The target is a T9SS type A sorting domain-containing protein from Chryseobacterium, possibly a single domain of it: MFSIHHNPANDVILIDTPEKMKEVNIYSVSGQKAITSQETGINIQSLSSDLYFVKITTLNQAFIRLLKKRKSTFFKGAF

The starting binder is a 122-residue nanobody (VHH): QVQLQESGGGLVQPGGSLRLSCAASGFTFSNYNDSWVRQAPGEGREWVSDITSRNGNTYYADSVKGRFTIARDNVKNTLYLLMDSLKSDDTAVYYCARARYDPDSDTIPPYWGQGTQVTVSS

Co-folded model of the target and the binder:
């Protein structure tokens, strides 16, 4: 089963998939691609607070979930 | 053409129950994820629940887990949200959305309904 942790999320999402993941793409609700990654841990701090959909692609299939991005907690520290 | 239309909203007292419906028509594909989203006045949209077409797996926001149930009737092409133990914090316009699975698509945004109002008030 494909899972996203956490949803809602502040800063990072973790994708858990039974199949080897090839890539993940995150799109705004307007359809604009915002993030592409080949990693299962994805930093989403660059996203504004909104809904996004997350397309998870494996060798055999694609899977889509809605994600709620909450305000980033990045303000705790200077870079 | 392609349409999602919500119904079943209304005024209910705390602790009450409602069933929302989302009728889907005009879709020509079978690989999709269906969602419920809500928006309270003056707030951003919140994700409530998903159900997938492939496995029928369901997912819930922590704020509604144990109280809400998402279901889909593929014969009627209708998505449901069964809401129990309603609280004032559940007051919002509820929207359904449908997004297509397609590994080769440059992906169109999810399709959205027009919303149905749920008001939980004494």
């Amino acid at each position: 089963m494909f899972s996203i942790h956490h949803n809602p999320a502040n800063d990072v999402i973790l994708i858990d998939t039974p199949e080897k993941m090839k890539e993940v793409n995150i799109y705004s609700v307007s359809g604009q691609k915002a993030i592409t990654s080949q990693e299962t841990g994805i930093n989403i701090q660059s996203l504004s607070s909104d809904l996004y959909f997350v397309k998870i692609t494996t060798l055999n299939q694609a899977f889509i979930r809605l994600l709620k991005k909450r305000k980033s907690t990045f303000f705790k520290g200077a870079f | 053409q392609v349409q999602l239309q919500e119904s079943g909203g209304g005024l209910v007292q705390p602790g009450g129950s409602l069933r929302l419906s989302c009728a889907a028509s005009g879709f020509t594909f079978s690989n999709y994820n269906d969602s419920w989203v809500r928006q309270a006045p003056g707030e951003g949209r919140e994700w409530v629940s998903d159900i997938t077409s492939r496995n029928g797996n369901t997912y819930y926001a922590d704020s509604v887990k144990g109280r809400f149930t998402i279901a889909r009737d593929n014969v009627k092409n209708t998505l449901y949200l069964l809401m129990d133990s309603l609280k004032s914090d559940d007051t919002a316009v509820y929207y359904c959305a449908r997004a297509r699975y397609d590994p080769d698509s440059d992906t169109i945004p999810p399709y959205w309904g027009q919303g149905t109002q749920v008001t939980v008030s004494s």

Residues are numbered sequentially along each chain, not by an antibody scheme. All structures and effects on binding come from computational prediction rather than measurement.

The site lies mostly on the target's strands, where the stretch from Gln61 to Lys68 presents hydrophobic Phe63, Ile64 and Leu66 around positively charged Arg65. In the starting complex, binder CDR1 meets target Ile64, CDR2 covers target Phe63, Arg65 and the N-terminus, and CDR3 reaches target Phe53 and Lys55. The framework also takes part, with binder Arg45 forming a salt bridge to target Asp50. Each candidate is built from, and compared with, the best design so far, called the template.

The predicted affinity of the N33T, N57Y variant stays about level with the template. In CDR1, Thr33 touches target Ile64 and hydrogen-bonds to its backbone, as Asn33 does. In CDR2, Tyr57 keeps the asparagine's contact with target Met1 and also reaches Phe63. Other contacts shift without net benefit, and the starting design remains the template.

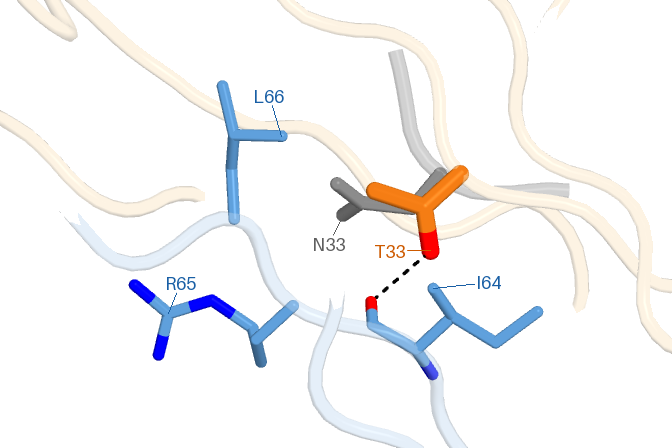
N33T beside target Ile64, Arg65 and Leu66, with the old side chain in gray, the new one in orange and target residues in blue. These views use one predicted model apiece and draw its polar contacts as dashes; the description keeps to bonds found in a majority of the models.

With N57Y alone, modelled binding holds steady. Tyr57 lies against target Met1 like the residue it replaces, and binder Asn55 gains a contact with target Phe63. An aromatic ring appears to offer little beside the target's N-terminus, and it is not kept.

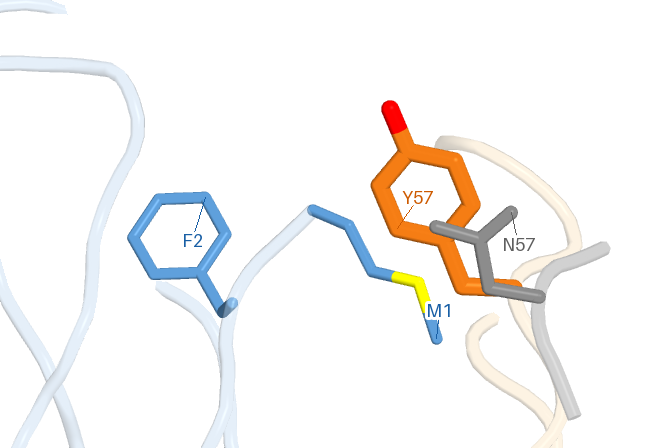
N57Y with target Met1 and Phe2.

The combination of D50G and D104W is predicted to be highly unfavorable for binding. It removes the salt bridge from CDR2 Asp50 to target Arg65 and puts a bulky ring in CDR3, where Asp104 only grazes target Lys55. The candidate cannot be placed reliably on the target, so its contacts are unknown. Loss of the charge pair is a plausible cause, though the two replacements are not separated.

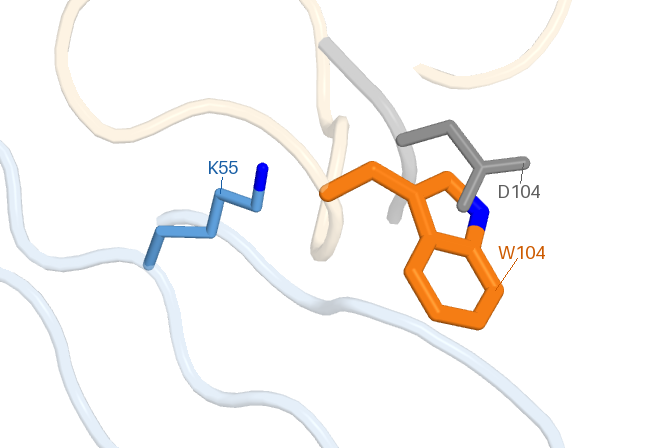
D104W near target Lys55, with the variant superimposed on the template's pose.

The N33T, R100Y variant's computed affinity rises above the template's. Thr33 preserves the hold on target Ile64, which CDR3 position 100 only brushes as either arginine or tyrosine. The gains lie elsewhere: binder Asn31 hydrogen-bonds to the backbone of target Ala62, binder Thr107 meets target Gly31, and binder Tyr101 exchanges target Phe63 for Lys55. Binder Ser35 and Ala99 lose contacts. Because N33T brings no gain alongside N57Y, an effect of Tyr100 on loop shape is plausible, but it is not isolated. Both replacements enter the template.

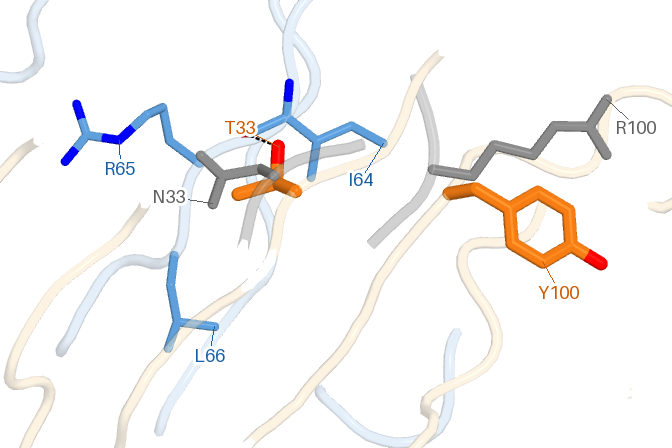
N33T and R100Y with target Ile64, Arg65 and Leu66.

With T52Q and N55Y in CDR2, predicted binding deteriorates. Gln52 retains the threonine's contact with target Phe63 and adds a hydrogen bond to the Ile64 backbone, while binder position 55 moves from target Phe63 to Gln61. Meanwhile, binder Asn31 loses its bond to target Ala62, and binder Thr107 and Ile108 release target Gly31. The new hydrogen bond apparently fails to offset these combined changes, and the pair is dropped.

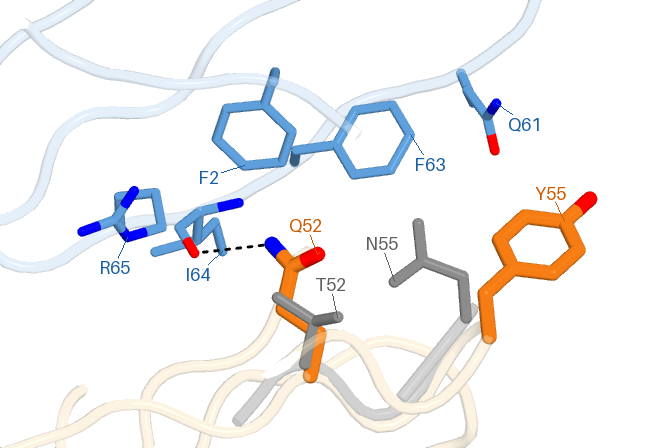
T52Q and N55Y among target Phe2, Gln61, Phe63, Ile64 and Arg65.

P109I is predicted to be favorable for binding and is carried forward. Neither proline nor isoleucine at this CDR3 position touches the target consistently, and the only contact change is that binder Pro110 leaves target Ser30. The contacts therefore do not explain the gain. Removing proline's backbone constraint may let the loop settle more comfortably.

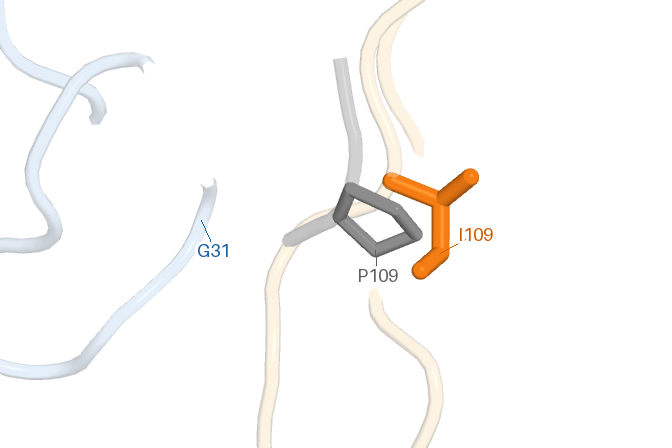
P109I with target Gly31.

The N55S, N57G variant is expected to match the template in affinity. Ser55 only skims target Phe63, against which Asn55 rests, and Gly57 gives up the contact with target Met1. Both CDR2 asparagines thus seem to contribute little. The template is unchanged.

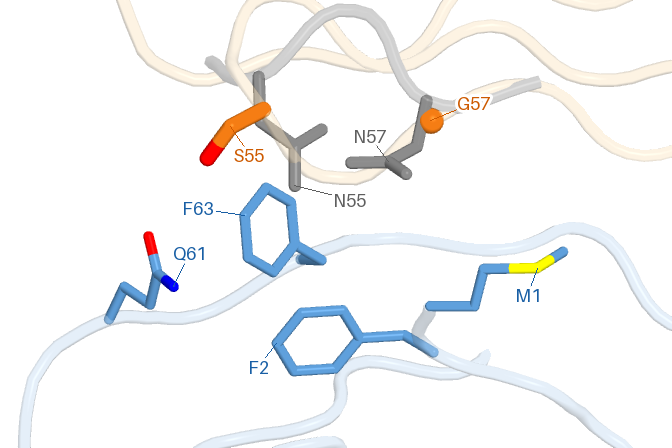
N55S and N57G near target Met1, Phe2, Gln61 and Phe63.

With Y101L, computed binding holds steady. In CDR3, Tyr101 leans on target Tyr27 and Lys55, whereas leucine keeps Lys55 and turns to Ala62 and Ile64. The loop also releases target Gly31, and binder Asp106 gains a backbone hydrogen bond to target Tyr27 while approaching the like-charged Glu23. These changes appear to cancel, and Tyr101 stays.

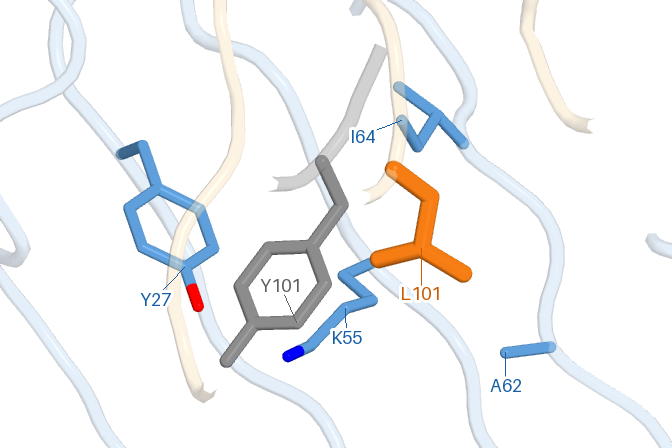
Y101L with target Tyr27, Lys55, Ala62 and Ile64.

Together, N31Y and Y59P are modelled as strongly unfavorable for binding. In CDR1, Tyr31 lacks the asparagine's hydrogen bond to target Ala62 and hardly reaches that residue. In CDR2, Tyr59 contacts target Met1, Phe2 and Arg65 and hydrogen-bonds to the Phe2 backbone, while proline retains only Arg65. A new backbone bond from binder Asn57 to target Arg65 does not appear to compensate. Either replacement, or both, may account for the decline.

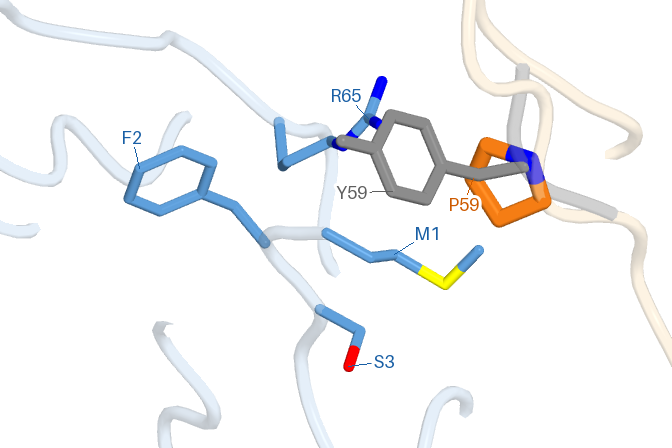
Y59P beside target Met1, Phe2, Ser3 and Arg65.

The D50M, R54H variant's predicted affinity sinks far below the template's. Binder Asp50 pairs with target Arg65 and hydrogen-bonds to the Leu66 backbone. Methionine touches both residues but makes neither polar interaction. His54 keeps the arginine's contact with target Phe63, yet neighboring CDR2 residues lose target Phe63 and Met1 as the framework gains contacts. The missing carboxylate is the likelier cause, although R54H may contribute.

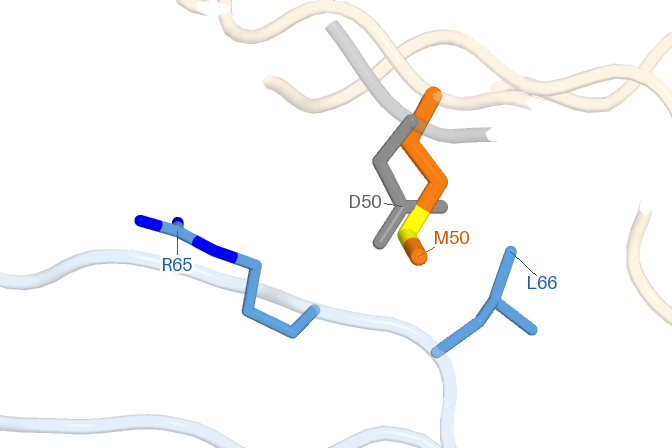
D50M with target Arg65 and Leu66.

With Y59I, modelled binding deteriorates relative to the template. Like proline, isoleucine touches target Arg65 but loses Met1, Phe2 and the bond to the Phe2 backbone. Binder Asn57 again bonds to target Arg65, while binder Asp50 stays against that arginine without its salt bridge. This single replacement suggests that the long ring and hydroxyl of Tyr59 secure the target's N-terminus and help support the adjacent charge pair.

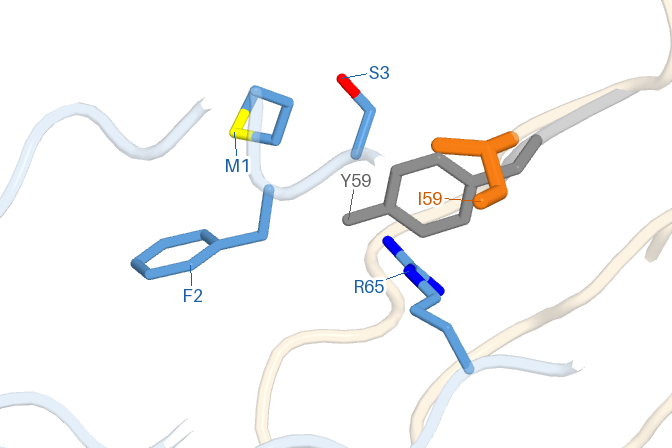
Y59I beside target Met1, Phe2, Ser3 and Arg65.

T52L is predicted to be neutral for binding. Leucine sits against target Phe63 just as threonine does, and no other contact changes. This CDR2 position appears to accept a larger, more hydrophobic side chain without profiting from it, and the template keeps Thr52.

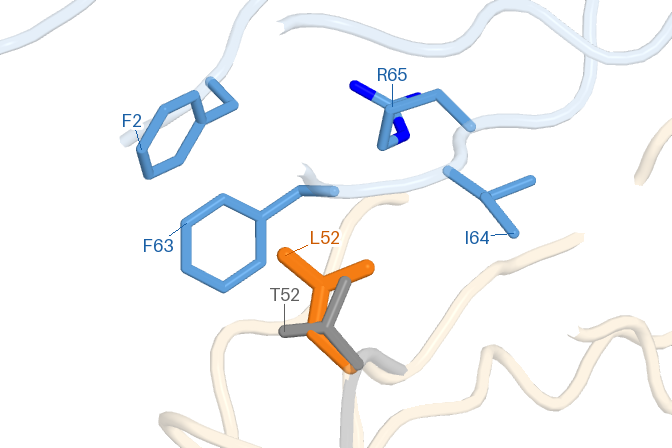
T52L among target Phe2, Phe63, Ile64 and Arg65.

The Y101F variant's computed affinity stays level with the template. Phenylalanine reproduces the tyrosine's contacts with target Tyr27 and Lys55, which suggests that the hydroxyl is dispensable here. The replacement is not adopted.

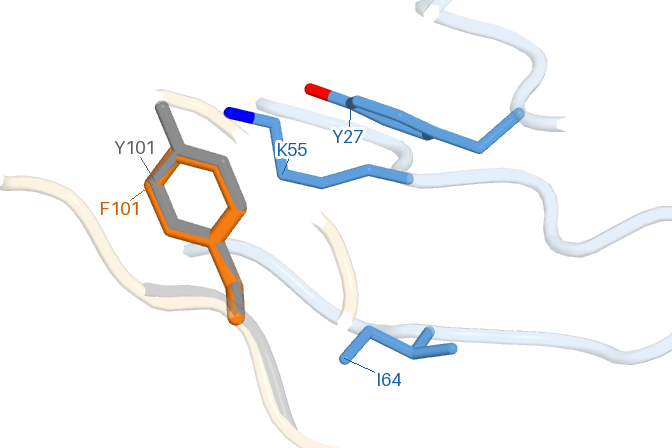
Y101F with target Tyr27, Lys55 and Ile64.

With N57G alone, predicted binding is essentially unchanged, and the template stands. Removing the side chain ends the steady contact with target Met1 and disturbs nothing else. Since glycine, asparagine and tyrosine fare alike, this contact probably carries little weight.

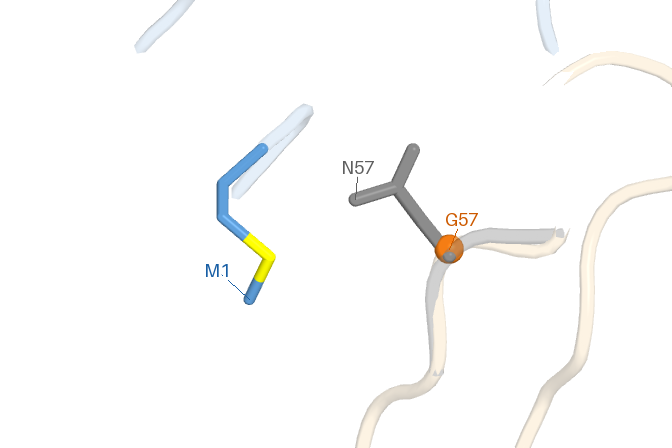
N57G near target Met1.

The pairing of D50F and Y101W is computed to be highly unfavorable for binding. Phe50 lies against target Arg65 and Leu66 without the aspartate's salt bridge or hydrogen bond, and CDR2 loses contacts with target Phe63 and Phe2. Trp101 keeps target Lys55 and trades Tyr27 for Ala62 and Ile64, as the tolerated leucine does. That comparison points toward binder position 50, though the bulk of tryptophan may also matter.

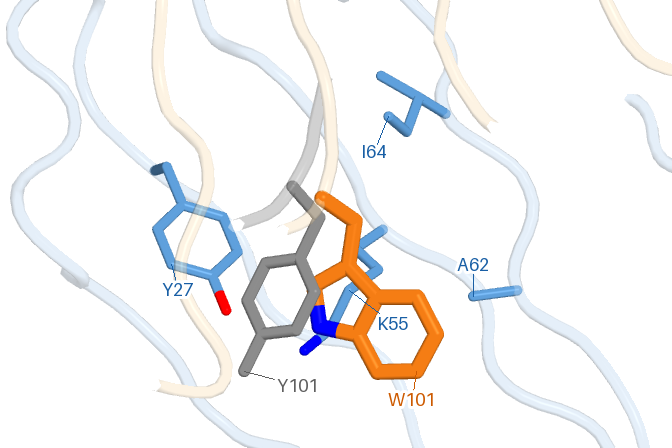
Y101W with target Tyr27, Lys55, Ala62 and Ile64.

The T33Y, Y101W variant's modelled affinity falls far below the template's. Tyr33 spreads across target Ile64, Arg65 and Leu66, bonding to the backbone of Leu66 where threonine bonds to that of Ile64. Trp101 again leaves target Tyr27 for Ala62 and Ile64. CDR3 releases target Gly31, although binder Asp106 gains a salt bridge to target Lys55. Two large rings may crowd the area around target Ile64, but their effects cannot be separated.

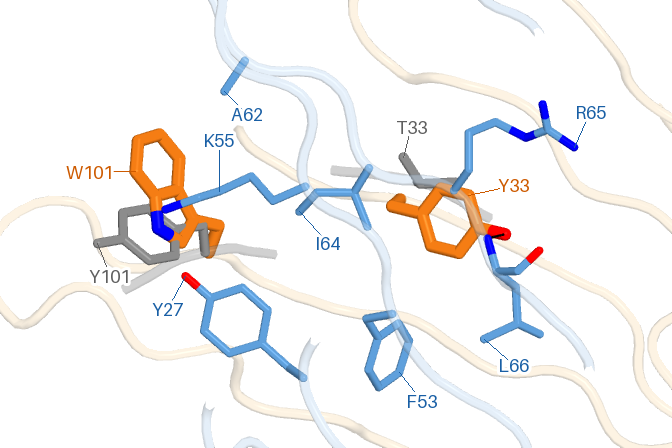
Y101W and T33Y among target Tyr27, Phe53, Lys55, Ala62, Ile64, Arg65 and Leu66.

With T33R and N57P, predicted binding deteriorates sharply. Arg33 preserves the threonine's interactions with target Ile64 but brings a positive charge close to target Arg65. Pro57 still touches target Met1, while binder Asn55 loses target Phe63. Charge repulsion is a reasonable explanation, and proline may also distort CDR2.

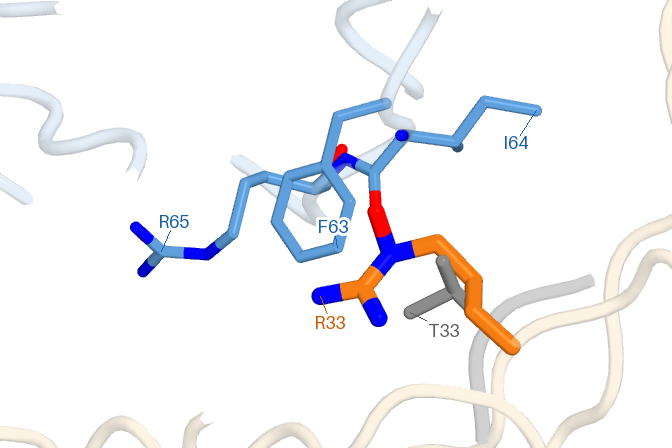
T33R beside target Phe63, Ile64 and Arg65.

D104S is expected to be neutral for binding. Neither aspartate nor serine at this CDR3 position makes lasting contact with the target, so the charge appears unimportant. The template retains Asp104.

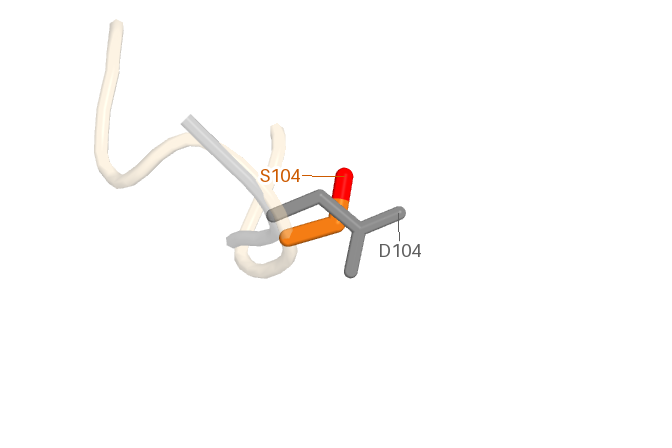
D104S, with no target residue close enough to be drawn.

The best design overall carries N33T, R100Y and P109I, and is predicted to bind far better than the starting nanobody, with a confidently modelled interface: QVQLQESGGGLVQPGGSLRLSCAASGFTFSNYTDSWVRQAPGEGREWVSDITSRNGNTYYADSVKGRFTIARDNVKNTLYLLMDSLKSDDTAVYYCARAYYDPDSDTIIPYWGQGTQVTVSS

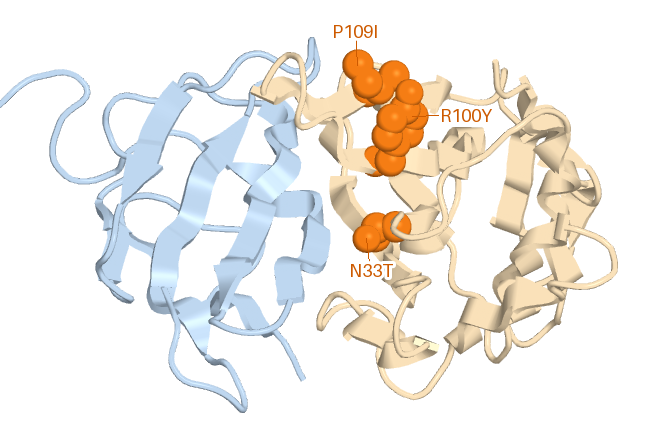
The whole final complex, with the target in pale blue, the binder in pale orange and side chains that differ from the start as orange spheres.

The predictions favor a binder that complements target Arg65 and hydrogen-bonds to the backbone around it. Binder position 50 appears to need a short acidic side chain, since every candidate lacking Asp50 fares far worse, although each carries a second replacement. Position 59 is best served by tyrosine, which spans target Arg65 and the N-terminus. Position 33 suits a small polar residue that bonds to the backbone of target Ile64, with binder Asn31 doing the same at target Ala62.

In CDR3, the favored design has Tyr100, introduced together with Thr33, and Ile109. Both seem to act indirectly, while binder Ile108 between them covers target Tyr27, Phe53 and Ile64 and pairs with the Gly31 backbone. Framework Val37, Arg45 and Trp47 complete the interface around target Asp50, Leu51 and Leu66, though no replacement tests them. There is latitude elsewhere in the binder: position 101 accepts tyrosine, phenylalanine or leucine, and Leu52, Ser55 with Gly57, Tyr57 and Ser104 are tolerated.

The predictions argue against removing the binder's acid at position 50 or its tyrosine at 59. On the weaker evidence of paired replacements, they also discourage a bulky or positive residue at 33, tyrosine at 31, proline at 57, tryptophan at 101, and Gln52 combined with Tyr55.